# Side-chain replacements in a minibinder designed against a clostridial dUTPase

The target is a dUTPase from Clostridia, or possibly one domain of it: MLICDLFNIQRNIDSNISINENLNNYKITARKNLELHIKISDLANETKCYTYTNDSDLEIDEDIVLRKYISCFQQILSIGIDNKYDQVLEKIDVAPSDYCLSDQFLNLYIDINDLIISKSEDHFETLCEDFLSIGLQLGFEENKIINAFKEYAA

The starting design is an 83-residue minibinder: NNGPLTPAEQAEVRAIEAVLAVVVATKLKALKLEQYLIDKGEEGPLTPAEQALYDATKAAIRVLRAAQYELARQAMNVGDDDN

In silico complex, binder last:
Amino acid sequence: MLICDLFNIQRNIDSNISINENLNNYKITARKNLELHIKISDLANETKCYTYTNDSDLEIDEDIVLRKYISCFQQILSIGIDNKYDQVLEKIDVAPSDYCLSDQFLNLYIDINDLIISKSEDHFETLCEDFLSIGLQLGFEENKIINAFKEYAA
Amino acid sequence: NNGPLTPAEQAEVRAIEAVLAVVVATKLKALKLEQYLIDKGEEGPLTPAEQALYDATKAAIRVLRAAQYELARQAMNVGDDDN
């Protein structure tokens, strides 16, 4: 997936956001990382991949899932811009995963925490690869993700 | 197999979790070294030895992270025939 156009869109979104002046950069970074965890968990909740009880079949609203997926992607790209990874990453390879969806979400939390501990473009690229692979598992191909990202940003 | 784990399966889970703990601890040390080298590289060029260490550390983290994913999956799947 070519990601540079999405970074340009996200940079414009971020330039229009009013930041709390009472928070230093470390606190802002911590809040954005926490918000990413919350958004990922909200997406996982919408997919119902975590259920382990004998509850009746739960209906999944694909439009809500896609909106929450794009909200997660916006947060990921915003974090990438803060760390200047938009200056070095032009393309993210998208591949199917051998992991089931619940395991993919668990792996995604590992990716986020690795990036928190060490702010490397390599960890960010891995986070993006695993996040886009979840998109494939949800039935969201590259073009659908790109078009939805552009639509929701407008 | 959705039943309780056998004693052999429980021993297998404990062995996987012991290896997983070592992998996670090792990865944490590698992540801290990587961040140190990133910070140093922002203050000035790394020496050739530091650059080699940085590249090796990145490669090690990739291997350790892949192992963490797989060991976690293996621990969850012990005794499971339908996943």

The site comprises the target's helical residues D103, L106, N107, I110, D111, D114, I117, D122, H123, T126 and D130, with loop residues D98, Y99 and S118 to S120. Binder helix 1 lies along the stretch from D114 to H123, while helix 2 reaches from D122 across to D98. Every structure and every verdict on binding here comes from computation, not measurement.

## 1. L31E and R65K

In the starting design, L31 of helix 1 rests against target D114, I117, S118 and H123. R65 of helix 2 lies on target I110 and T126, forms a salt bridge with D114 and hydrogen-bonds to H123 and T126. Should the binder carry L31E and R65K, its predicted affinity falls sharply. No reliable bound arrangement emerges. Glutamate may be repelled by target D114, and lysine may not reproduce arginine's hydrogen bonds, but the effects cannot be separated.

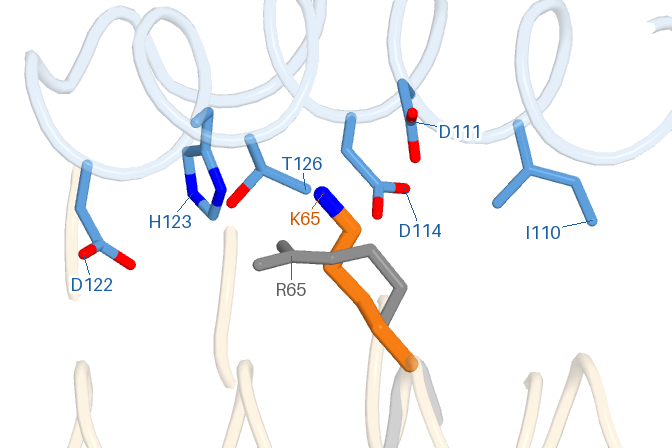
R65K, laid onto the earlier pose, with the old side chain gray, the new one orange and target residues, including D114, H123 and T126, blue. Here and below, any dashes link polar atoms that lie close in one sampled model; some don't hold up in repeat predictions, and the text doesn't count them.

## 2. L28Y and E34Y

On helix 1, L28 touches target I117, and E34 hydrogen-bonds to target S118 and H123. The L28Y, E34Y variant is predicted to engage the target far less strongly than the best design so far. Its placement is uncertain; either aromatic ring could be too bulky for this edge of the site.

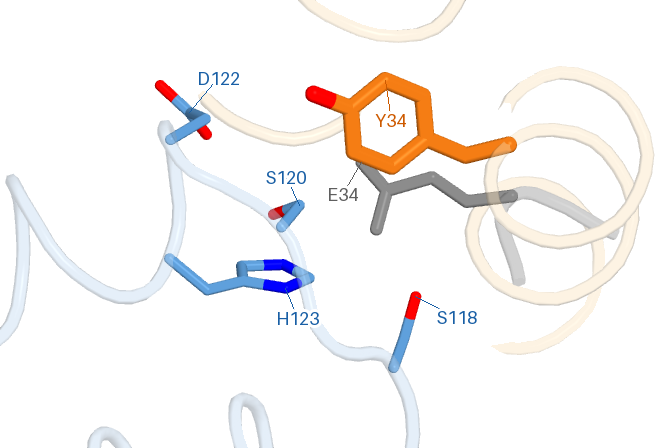
E34Y beside target S118, S120, D122 and H123.

## 3. R62L, Y69F and E70K

Along helix 2, R62 pairs with target D122, and E70 hydrogen-bonds to target Y99. Binder Y69 lies against target Y99, N107 and I110 and hydrogen-bonds to D111 and D130. It is the R62L, Y69F, E70K variant that is assessed here, and its computed binding is much weaker than that of the best design so far. No dependable complex results. Removing the arginine's charge and the tyrosine's hydroxyl plausibly leaves target aspartates without partners, although the charge reversal at position 70 may also contribute.

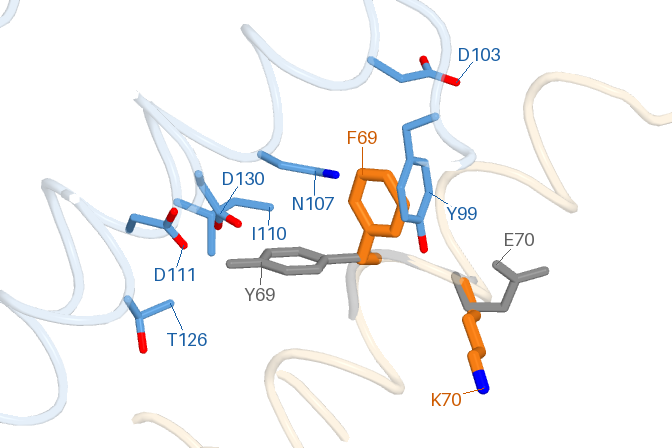
Y69F and E70K, superposed on the earlier pose, near target Y99, D111 and D130.

## 4. Q35R and Y69Q

Q35 of helix 1 touches target S118 and hydrogen-bonds to the K119 backbone, while binder Y69 reaches target D111 and D130. The effect of Q35R and Y69Q on predicted binding is strongly detrimental. The new contacts cannot be established. Glutamine may be too short to reach the aspartates, or arginine may fit the target loop poorly.

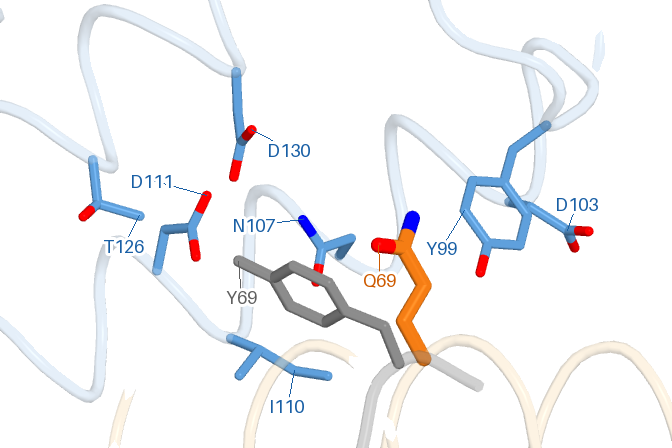
Y69Q among target N107, I110, D111 and D130.

## 5. N1G

N1, in the binder's terminal loop, has no lasting contact with the target. Should the binder carry N1G, its affinity is expected to hold roughly steady. Glycine makes no lasting contact either, which probably explains the indifference. The replacement is not retained.

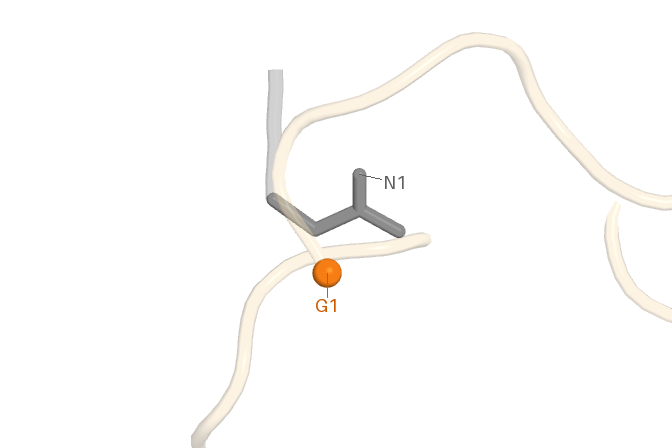
N1G, with no target residue near enough to draw.

## 6. Q35M, K58R and E70L

Binder Q35 and E70 hydrogen-bond to the target's K119 backbone and Y99, respectively, and K58 of helix 2 leans on target D122. The Q35M, K58R, E70L variant engages the target, as modelled, far less strongly than the best design so far. It finds no convincing position. Methionine and leucine cannot supply the former side-chain hydrogen bonds, a possible cause, though K58R is not excluded.

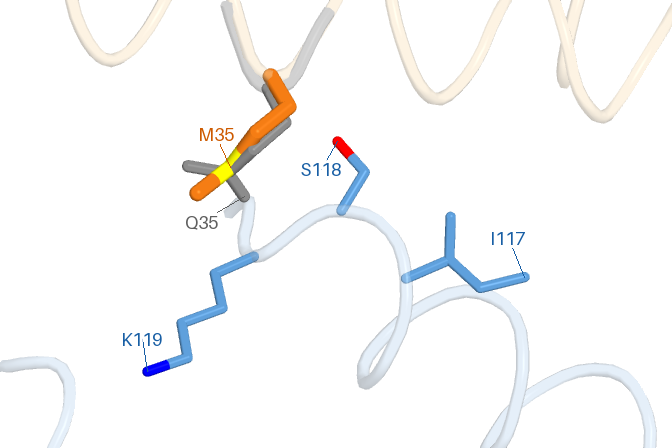
Q35M next to target I117, S118 and K119.

## 7. R73M

R73 of helix 2 hydrogen-bonds to the backbone of target D98 and lies against Y99. Here R73M is assessed alone, and predicted binding is much weaker than for the best design so far. The bound geometry becomes uncertain. Since methionine keeps a long, flexible chain, the important loss is probably the guanidinium group, which provides both hydrogen bonding and positive charge near an acidic loop.

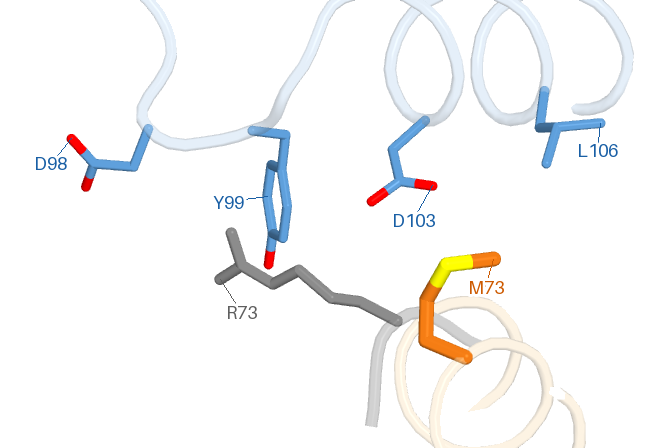
R73M with target D98, Y99, D103 and L106.

## 8. E34S and M76Y

Binder E34 bonds to target S118 and H123, and M76, late in helix 2, touches target L106. The computed effect of E34S and M76Y on binding is severely detrimental. No trustworthy interface is obtained. Serine may fall short of glutamate's partners, or tyrosine may crowd target L106.

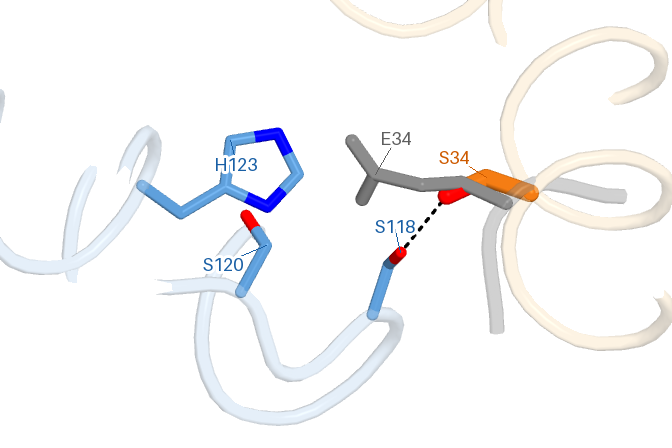
E34S near target S118, S120 and H123.

## 9. L31W, E34I and R65H

Binder L31, E34 and R65 all meet target H123, and R65 also pairs with target D114. Should the binder carry L31W, E34I and R65H, its modelled affinity drops steeply. The complex is poorly defined. Added bulk at position 31, lost hydrogen bonding at 34 and a shorter, largely neutral residue at 65 are all plausible causes.

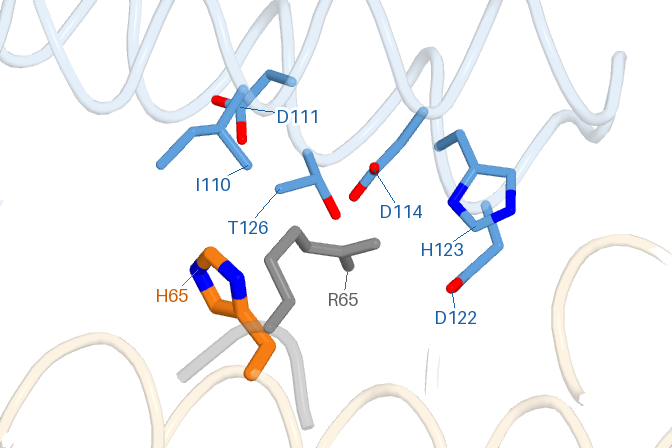
R65H, placed on the earlier pose, among target I110, D114, H123 and T126.

## 10. I38E and A67L

I38 of helix 1 rests on target S120, whereas A67 of helix 2 has no persistent target contact. The I38E, A67L variant is predicted to engage the target less strongly than the best design so far. Its orientation is unresolved. A carboxylate at position 38 may be unwelcome on this acidic target, or leucine may disturb the binder's own packing.

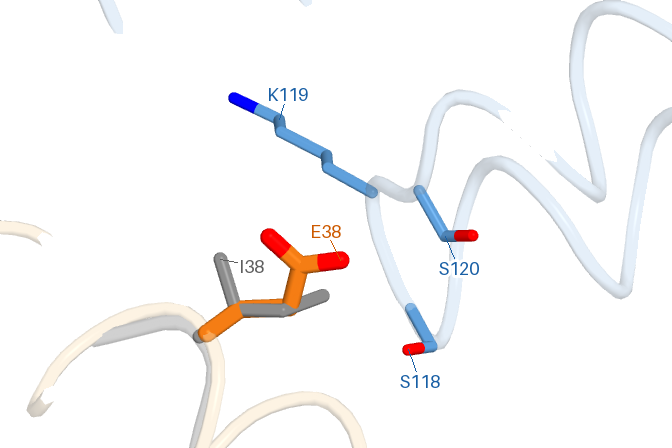
I38E beside target S118, K119 and S120.

## 11. A49E and Y69K

A49 of helix 2 makes no regular target contact, while Y69 touches target Y99, N107 and I110 and hydrogen-bonds to D111 and D130. It is the A49E, Y69K variant that is assessed here, and its predicted binding is stronger than that of the best design so far. K69 leaves target Y99 but still lies along N107 and I110, and now forms salt bridges with D111 and D130. Binder E49 gains no partner. Charge pairing is therefore the likelier explanation, although neither replacement is tested alone. Both are carried forward.

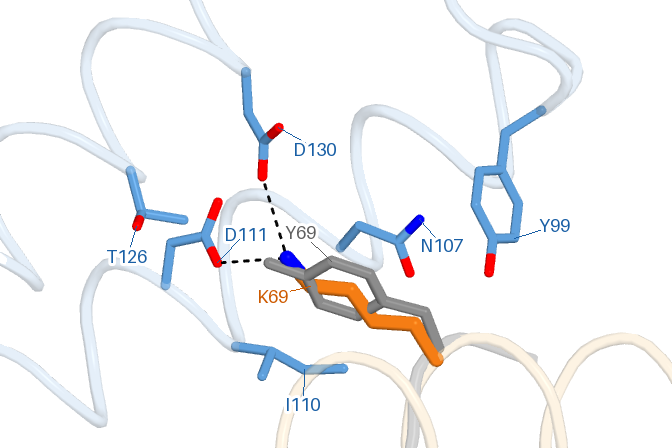
Y69K with target N107, I110, D111 and D130.

## 12. K69R

Binder K69 runs past target N107 and I110 to pair with D111 and D130. The effect of K69R on predicted binding is detrimental. Arginine preserves the salt bridges and the N107 contact but no longer touches I110, and binder E70 loses a hydrogen bond to target Y99. Shape thus appears to matter alongside charge, and the slimmer lysine stays.

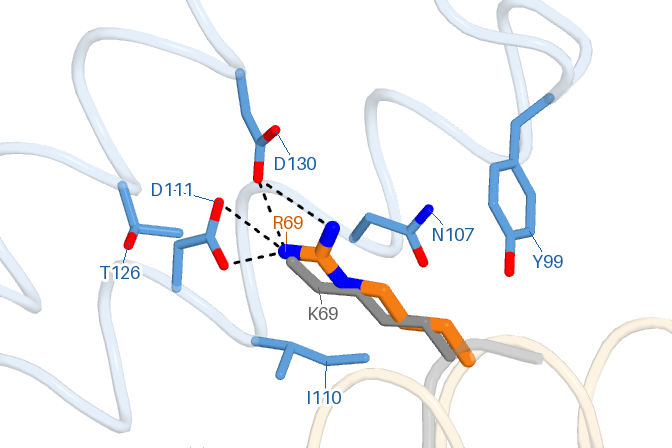
K69R with target Y99, I110, D111 and D130.

## 13. A66E

A66 of helix 2 only grazes target Y99. Should the binder carry A66E, its computed affinity stays about the same. Glutamate's contact is equally marginal, suggesting that its charge lies outside the close interface. Alanine is kept.

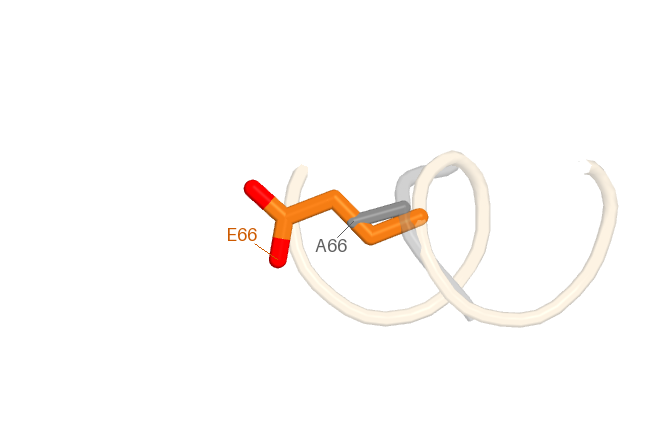
A66E, with no target residue within drawing distance.

## 14. E12K, V23I and K29I

E12, V23 and K29 belong to helix 1, and none consistently meets the target. The E12K, V23I, K29I variant is predicted to engage the target more strongly than the best design so far. The new residues also lack stable target contacts, although binder K32 now rests on target I117. Direct contacts therefore do not readily explain the gain, which may reflect altered helix packing. All three replacements are carried forward.

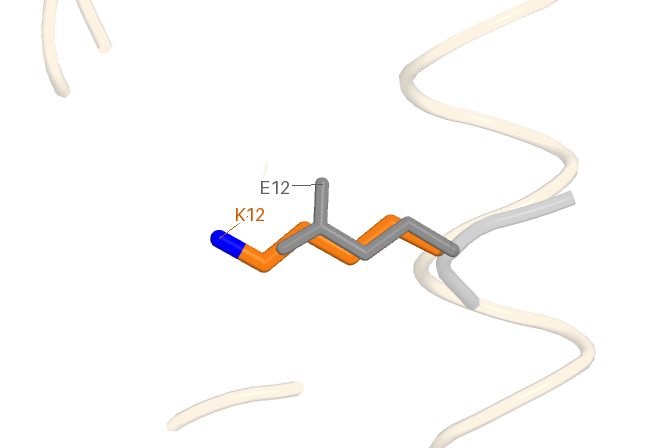
E12K, with no target residue close enough to appear.

## 15. E34N and Q35S

Binder E34 hydrogen-bonds to target S118 and H123, and Q35 to target S118 and the K119 backbone. The variant assessed here carries E34N and Q35S, and its modelled binding is far weaker than that of the best design so far. Both new residues still bond to target S118, and binder L31 adds a backbone hydrogen bond to it, but their links to target H123 and K119 disappear. Polarity without sufficient reach seems inadequate here.

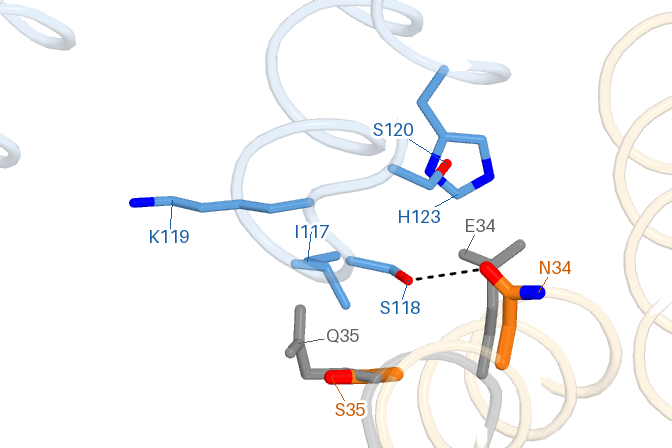
Q35S and E34N near target S118, K119 and H123.

## 16. I38P and I61M

Binder I38 sits against target S120, and I61 of helix 2 brushes target H123. The predicted effect of I38P and I61M on binding is highly detrimental. No well-defined complex remains. Proline may distort helix 1 beside the target loop, though methionine's share is unknown.

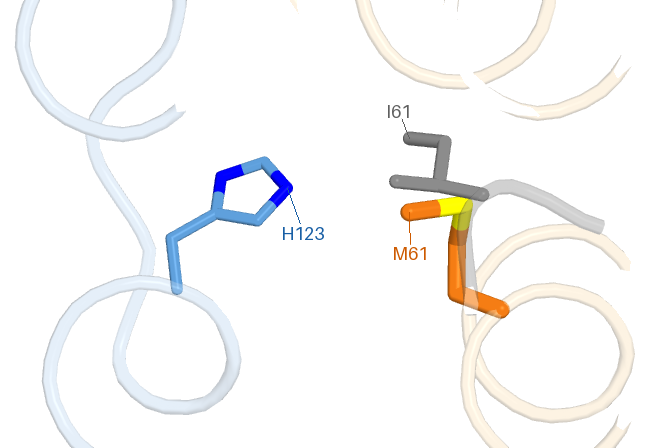
I61M beside target H123.

## 17. M76R

In the best design so far, M76 makes only a glancing contact with target D103. Should the binder carry M76R, its predicted affinity rises. R76 forms a salt bridge with target D103 and lies against L106. Arginine probably suits this spot because it offers a charged tip to the aspartate and an aliphatic stem to the leucine. The replacement is carried forward.

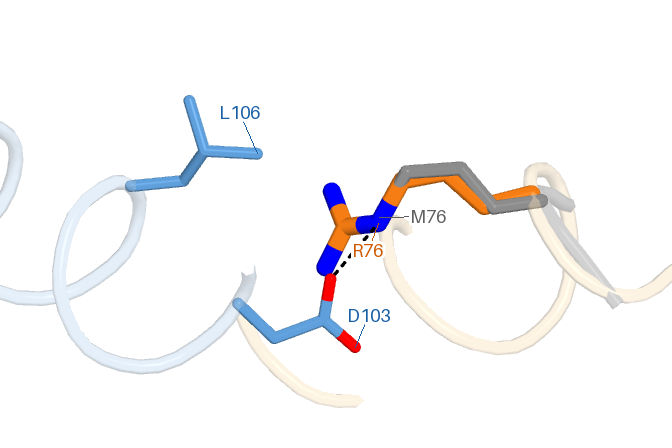
M76R with target D103 and L106.

## 18. A30N, E49A and K69Y

Binder A30, in helix 1, and E49 lack regular target contacts, while K69 pairs with target D111 and D130. The A30N, E49A, K69Y variant is expected to engage the target less strongly than the best design so far. N30 and A49 find no partners. Y69 regains target Y99 but offers the aspartates hydrogen bonds in place of salt bridges. This agrees with variant 11 in suggesting a preference for lysine, again without isolating it.

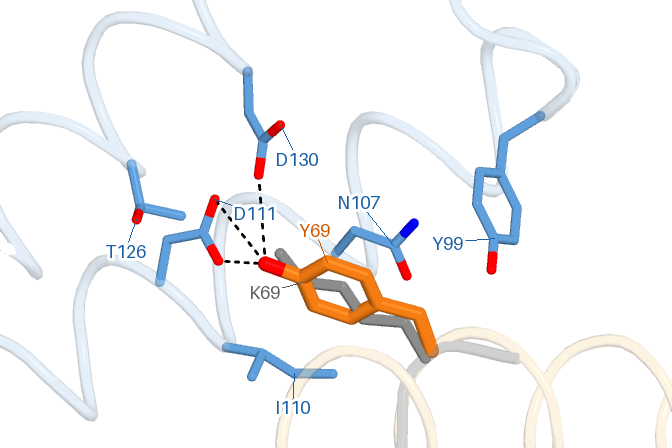
K69Y among target Y99, N107, I110, D111 and D130.

## The final design and what the target favors

The best design overall is variant 17, which combines E12K, V23I, K29I, A49E, Y69K and M76R and is predicted to bind far better than the starting design, through a confidently modelled interface.

Its sequence is: NNGPLTPAEQAKVRAIEAVLAVIVATKLIALKLEQYLIDKGEEGPLTPEEQALYDATKAAIRVLRAAQKELARQARNVGDDDN

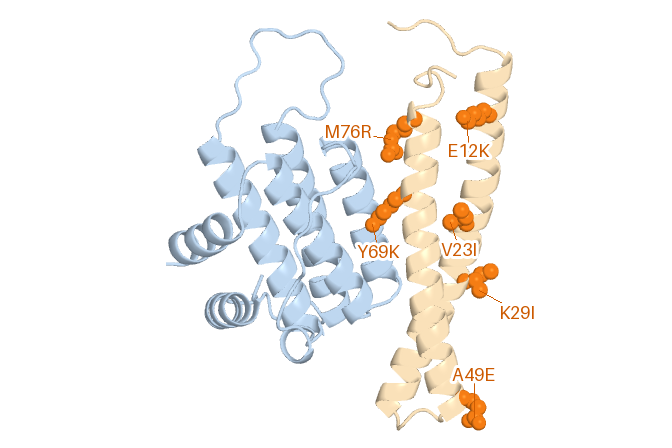
The final complex, with the target pale blue, the binder pale orange and side chains that differ from the start as orange spheres.

The predictions favor a binder that meets the target's aspartates with long, positively charged side chains. Binder K27 pairs with target D114, R62 with D122, R65 with D111 and D114, K69 with D111 and D130, and R76 with D103, while R73 holds the D98 backbone. Several also cover target Y99, L106 or I110, so fit appears to count along with charge. Single replacements give the clearest evidence, favoring lysine over arginine at position 69 and arginine over methionine at 73 and 76.

On helix 1, the favored design keeps aliphatic L28, L31 and I38 against the target's I117 to S120 segment, with E34 and Q35 long enough to hydrogen-bond to target S118, H123 and the K119 backbone. With the caution that these changes are tested only in combinations, the predictions argue against shortening binder residues 34 and 35 or making them nonpolar, placing large aromatics at 28, 31 or 34, introducing acids at 31 or 38 or proline at 38, and giving up the polar contacts of R62, R65 and E70.